The site posed a problem of charge: a binder had to cover a surface crowded with carboxylates, compensating them while reaching the small nonpolar patches in between. The target was a glyoxalase/bleomycin resistance protein/dioxygenase superfamily protein from Pseudomonadota, and the binder was an antibody Fv. All structures were computed, and every binding outcome was a prediction rather than a measurement.

Target sequence: MRLDHINISAPIDLLLEVRDFYCSVLGLREGHRPDFARSGFWLYADDQPLVHLVESNVHFESDSPHYLDHVAFRTENLNAVVDKLESLGVSYTKTHVPGGTMRQVFFRDPAGTGIEVNSNQ

Starting design: VH: EVQLVQSGAEVKEPGSSVKVSCKASGGTFSFFRLSWVRQAPGQGLEWMGVIINSSGKTNYAQKFQGRVTITADESTTTVYMELSSLRSDDTALYYCARRGLFVFIGNKRRYKPIPWGQGTLVTVSS VL: AIRMTQSPSSLSASVGDRVTITCRASQSIGRSLNWYQQKPGKAPKVLIYGASKLQSGVPSRFSGSGSGTDFTLTISRLQPEDFATYYCQQSSSLSYSFGGGTKVEIK

The predicted pose of the binder on its target:
């Protein structure tokens, strides 16, 4: 069993901001997406469409934390992520894994999804 | 903070074209989605089209399809709107506008608006 | 394309009046609806986003409500600085269409 992707559904205006955020902050790239009935985007790391975005006007909007607290991404350049977050004025928390050298940065995307980015650097 | 500064007023002959620029300063250019909106004298706001600067993809209002072209130059952080086959009813104030950003400050989502460009008056003489 | 129908096109009111402006979408747009204020000679400014969320710095006398196809902007106690033109805008599609506007004039 492997995690294949996550899906974020939002109205088109917010969905595009989410797309721009993941591309700018995480370095993901828009790529090929099958011709589904609902509009959307697939965001790639290398050859893998890790994040799926789908247009929806029926999802519940909430700024409160959910039981699914966050999703995590690995990077080789955590400082570049932090620089992007600071340029956008996004709140973030730096931590490290106890007993190790892995650094972690926690923040939220424009839709309110919790994100962790980590690095062994 | 992102600011949008547009090129100066233009007077054009019918049948010609106009190219209006919108320079973005502050923030990351590739993160911008930028729309063009016009307002004829005494009239309402009319959305013309949008460009997604990171990909160069565009979407135009049907009324302007075939006459409008929106392009971006990342090296100069500038977006252009070109309107061709001008006629007298194209006389208007042309704005570039970008939606604001949703950012989280603590546990609160905030909408950070970006002021519209100052407007570019295009006059098509008869 | 999503058509936005705004009414009334104009109204006259006195300082202190309650003013209501409506906007109807030709299809459901959920809550993807913004309200703008435009004063003469100036670019429009956002008052309300997401149908009902008040932009920072906008007085609490402004409020928005609605979802789906029917939306309302209310000014509970009109002030002299509120005489302006108001526009709704949908952001449910990439067409970002505006309503026709409502000019609020002093009586």

Heavy- and light-chain residues carry the prefixes H: and L:, target residues carry none, and each chain is numbered sequentially. Initially, H:R33 and H:R99 faced the helix bearing D13, E17 and D20, while H:F104 in CDR-H3 made a backbone hydrogen bond with the S91 loop.

Round 1 tested H:N107→K + H:R109→L. H:N107 only grazed D63 and R108, whereas H:R109 formed salt bridges with E61 and D63 and hydrogen-bonded to the P110 backbone. The predicted outcome was a large loss of binding. No reliable pose emerged. Stripping the charge from an acidic patch was the likely cause, although the substitutions were not separated.

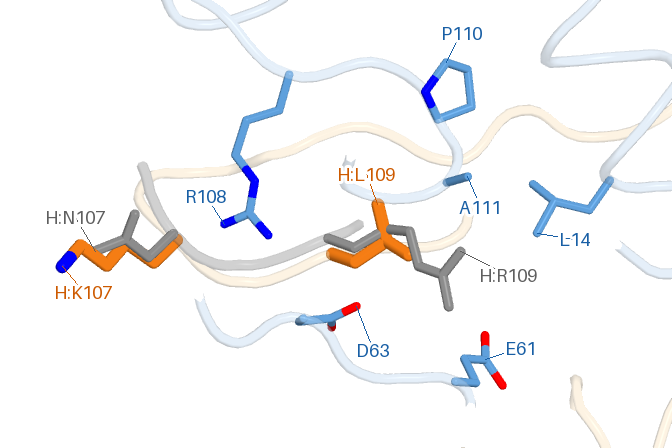
H:N107→K + H:R109→L overlaid on the earlier pose near E61, D63, R108 and P110, with old side chains gray, new ones orange and target residues blue. The close-ups each come from a single predicted structure, whose polar contacts are dashed; the description keeps to bonds found in a majority of the models.

Round 2 introduced H:L101→Y at a position lightly touching E17 and L88. This improved predicted binding, and the variant became the baseline. The tyrosine's own contacts remained marginal and did not explain the gain. Small shifts elsewhere may have contributed: H:T28 gained a hydrogen bond to S87 and H:F104 packed against P110, although L:S92 lost its bond to N57.

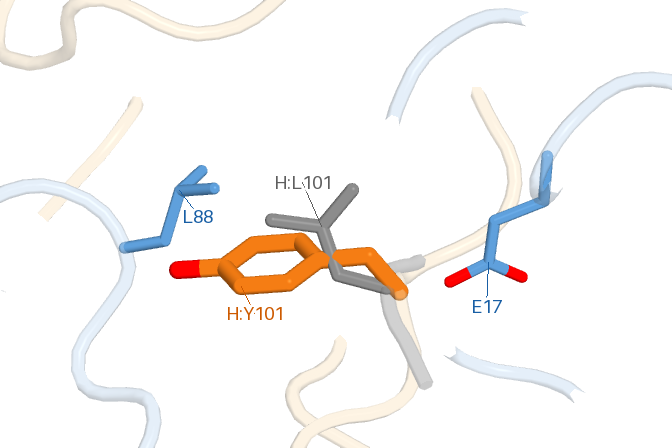
H:L101→Y beside E17 and L88.

Round 3 tested H:F102→L, replacing a ring that lay against L14, E17 and P110. The variant was expected to fall short of the baseline and was dropped. Leucine kept the backbone hydrogen bond to E17 but lost the packing, suggesting that it filled this spot less well in that background.

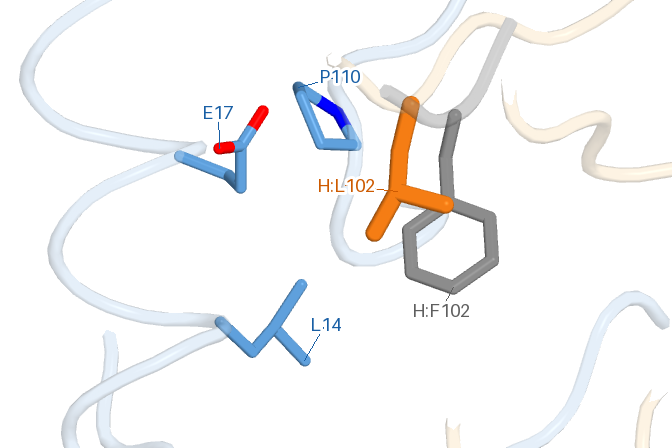
H:F102→L with L14, E17 and P110.

Round 4 combined H:F104→Y + H:R109→I. H:F104 rested on D63, R108, D109, P110 and G112, and H:R109 still paired with E61 and D63. Predicted binding deteriorated sharply, and the complex could not be placed with confidence. As in round 1, an aliphatic residue at H:109 could not compensate the carboxylates, though the added hydroxyl at H:104 may also have interfered.

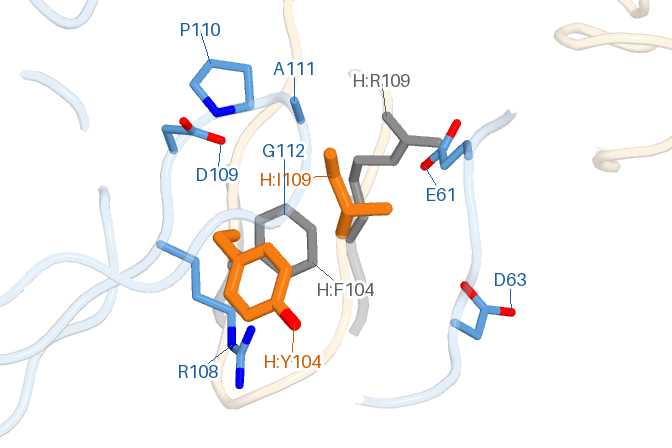
H:F104→Y + H:R109→I among E61, D63, R108, D109 and P110.

Round 5 tested H:I52→R + H:F102→Y. H:I52 made a backbone hydrogen bond to R19, and H:F102 packed against L14, E17 and P110. The result was a predicted gain in binding, and both were carried forward. H:R52 formed salt bridges with D20 and E30 and lay against R19 despite their like charges, while H:Y102 only brushed its neighbours. The new charge pairing was the more plausible source of the gain.

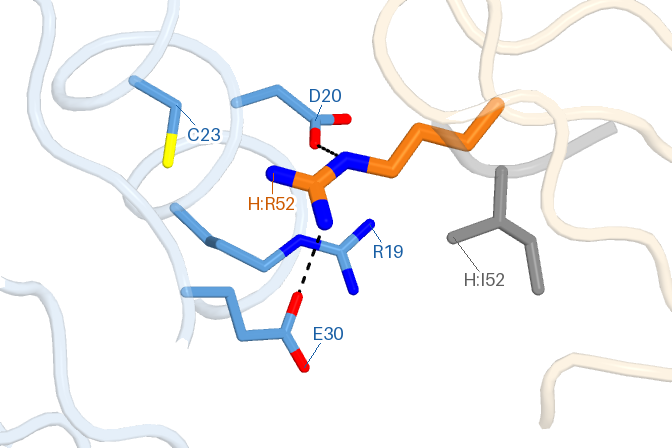
H:I52→R with R19, D20, C23 and E30, the earlier binder overlaid on the new pose.

Round 6 paired H:K57→R + H:Y102→L. The lysine had no stable target contact, and the tyrosine lightly touched L14, E17 and P110. In this binder, the pair severely impaired predicted binding. With no dependable pose, the loss could not be assigned to either substitution.

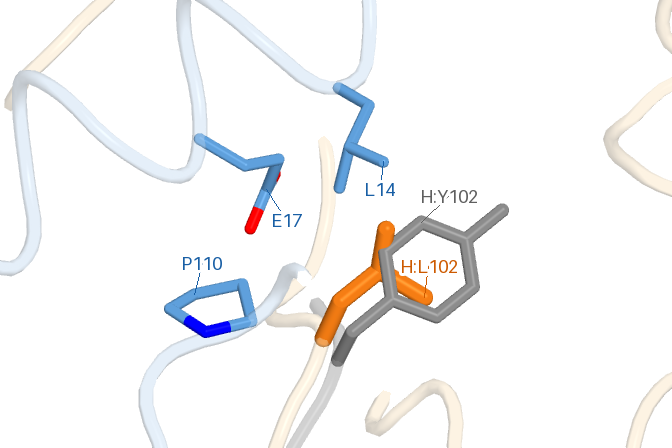
H:Y102→L near L14, E17 and P110.

Round 7 tested H:K57→R alone, again replacing a lysine with no steady contact. The variant was expected to fall far short of the baseline and also lacked a credible pose. This substitution could therefore account for the loss in round 6, although the contacts did not explain why such a conservative exchange mattered.

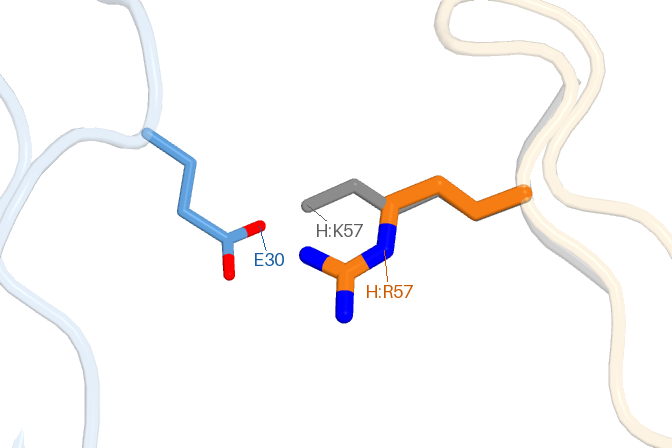
H:K57→R near E30, overlaid on the earlier pose.

Round 8 combined H:F31→W + L:Y96→F. H:F31 packed against D20, F21, S24 and L88, while L:Y96 grazed L16. Modelled binding deteriorated greatly. The tryptophan retained only S24, L:F96 had no stable contact, and nearby H:T28 and H:S30 lost their hydrogen bonds. The larger ring probably fitted poorly between the helices, but the light-chain change may have shared responsibility.

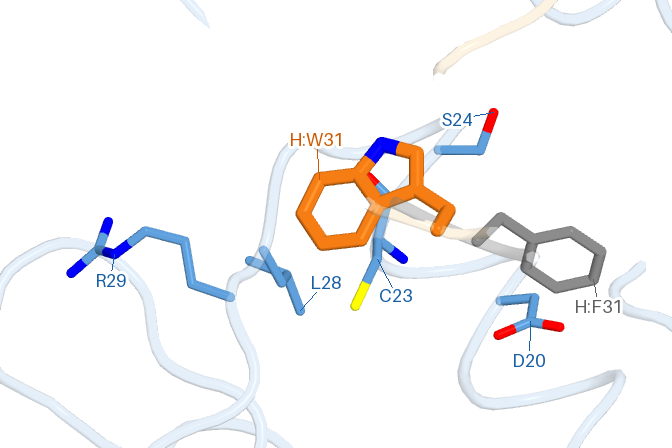
H:F31→W near D20, C23 and S24, the earlier binder overlaid on the new pose.

Round 9 made the reversion H:R52→I, removing the arginine paired with D20 and E30. The outcome was a large predicted loss of binding. Isoleucine barely reached R19 and could form no salt bridge. Because H:Y102 remained, this supported the arginine as the source of the gain in round 5.

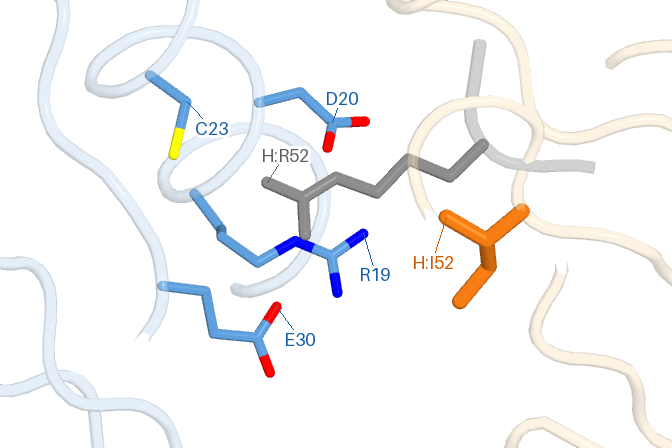
H:R52→I with R19, D20, C23 and E30.

Round 10 tested H:Y102→L + H:Y111→R. The first tyrosine grazed L14, E17 and P110, and the second had no steady contact. Together, the substitutions improved predicted binding and set a new baseline. H:L102 packed against E17 and bonded to it through the backbone, while H:R111 formed a salt bridge with E17, which H:R33 relinquished. Since leucine had fared worse than phenylalanine in round 3, the arginine was the likelier contributor, but neither was tested alone here.

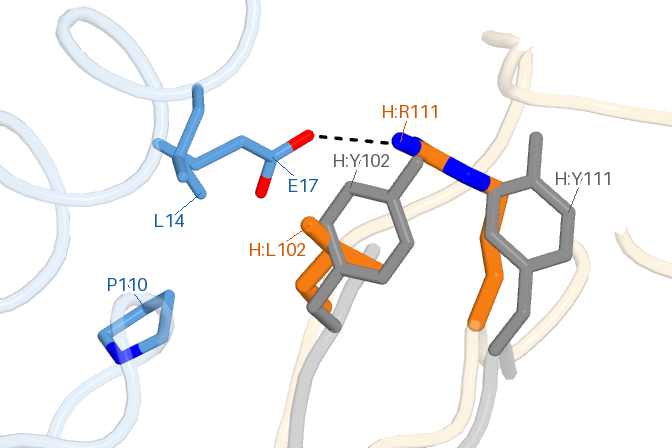
H:Y102→L + H:Y111→R with L14, E17 and P110.

Round 11 combined H:R52→I + H:S55→D, replacing the partner of D20 and E30 and a serine with no stable contact. The variant was expected to bind far less well than the baseline. H:I52 packed against L16 and made a backbone hydrogen bond to R19, H:D55 found no partner, and H:F31 lost its packing. Making CDR-H2 more negative probably suited this acidic surface poorly.

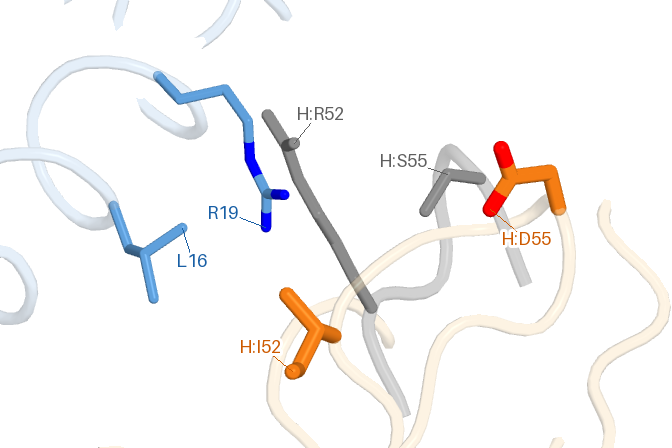
H:R52→I + H:S55→D near L16 and R19, the earlier binder overlaid on the new pose.

Round 12 isolated H:R52→I, again removing the salt bridges to D20 and E30. Predicted binding declined, though less steeply than in round 11. Isoleucine only skimmed R19 and E30. H:R98 picked up a salt bridge with D20, perhaps compensating in part, and the milder loss suggested that H:D55 had carried its own cost.

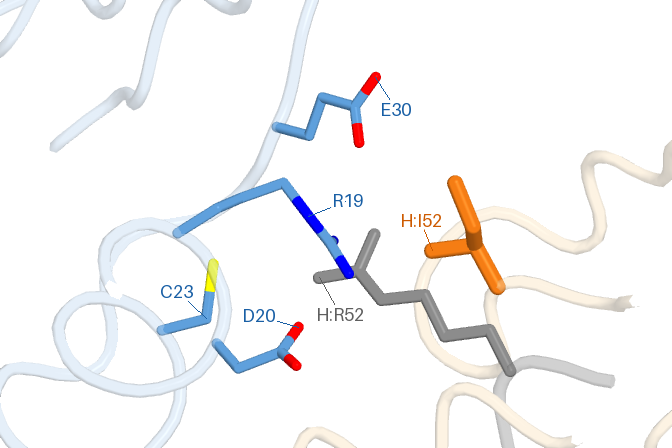
H:R52→I with R19, D20, C23 and E30.

Round 13 tested H:S30→N + H:S55→D at serines that had no steady target contact. The predicted outcome was a large loss of binding. Neither new side chain engaged the target, but the H:T28 bond to S87 and the H:R52 salt bridge with D20 disappeared. The aspartate may have been repelled by the target or diverted H:R52, although an effect of the asparagine could not be excluded.

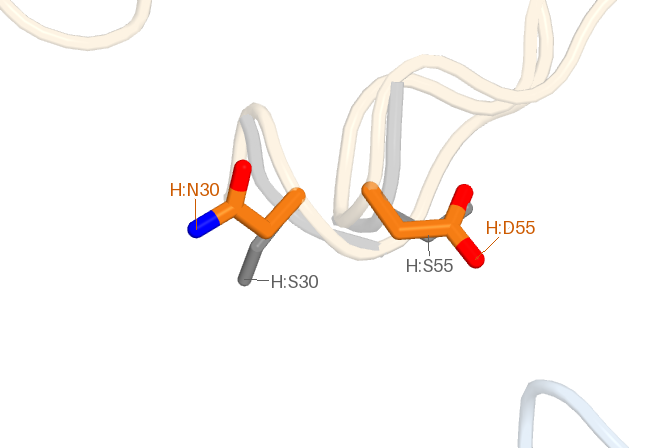
H:S30→N + H:S55→D, with no target residue close enough to be drawn.

Round 14 paired H:N53→I + H:K57→R, where neither original residue had a stable contact. The pair impaired predicted binding and was not retained. Both replacements stayed clear of the target, and H:R99 lost its salt bridge with D13. Local contacts offered no explanation, though the direction agreed with round 7.

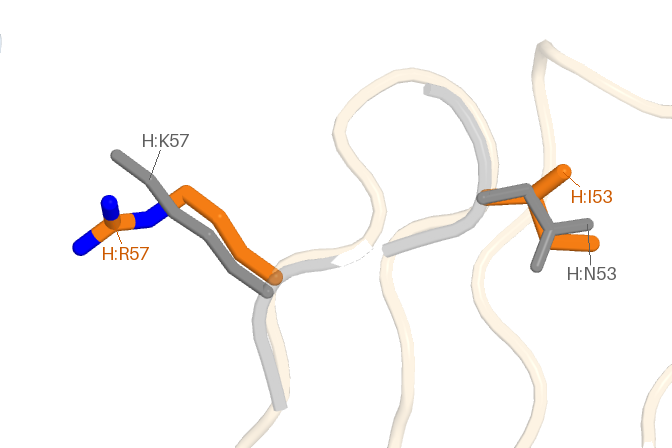
H:N53→I + H:K57→R, with no target residue near enough to be shown.

The best design was that of round 10, which differed from the start by H:I52→R + H:L101→Y + H:F102→L + H:Y111→R. It had a confidently modelled interface and was predicted to bind far better than the starting Fv.

Final design: VH: EVQLVQSGAEVKEPGSSVKVSCKASGGTFSFFRLSWVRQAPGQGLEWMGVIRNSSGKTNYAQKFQGRVTITADESTTTVYMELSSLRSDDTALYYCARRGYLVFIGNKRRRKPIPWGQGTLVTVSS VL: AIRMTQSPSSLSASVGDRVTITCRASQSIGRSLNWYQQKPGKAPKVLIYGASKLQSGVPSRFSGSGSGTDFTLTISRLQPEDFATYYCQQSSSLSYSFGGGTKVEIK

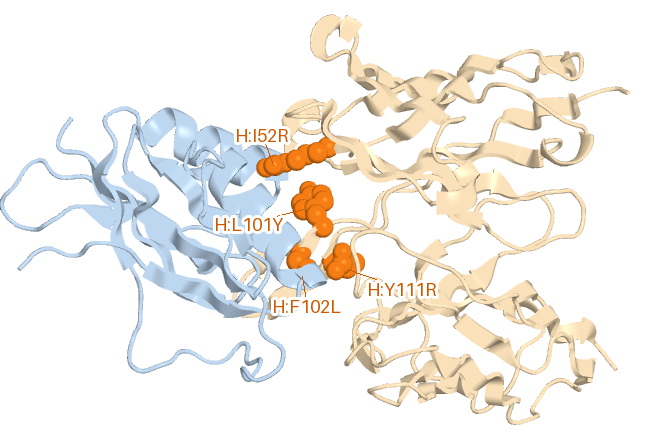
The final complex, with the target pale blue, the binder pale orange and side chains that differ from the start as orange spheres.

Overall, the predictions favored arginines facing the target's carboxylates: H:R52 at D20 and E30, H:R109 at E61 and D63, and H:R111 at E17, alongside the untested H:R33 and H:R99. The evidence was firmest for H:R52. Packing came from H:F31 against S24 and L88, H:Y101 against L88, and H:F104 against R108, D109 and G112, with CDR-H3 backbone bonds anchoring S91. Leucine at H:102 was favored only in the variant that also carried H:R111. The predictions argued against aliphatic residues at H:52 and, from paired substitutions only, against aliphatic residues at H:109, tryptophan at H:31 and aspartate at H:55. Arginine at H:57 was also disfavored, so this site appeared to reward arginine where it could reach a carboxylate rather than anywhere on the binder.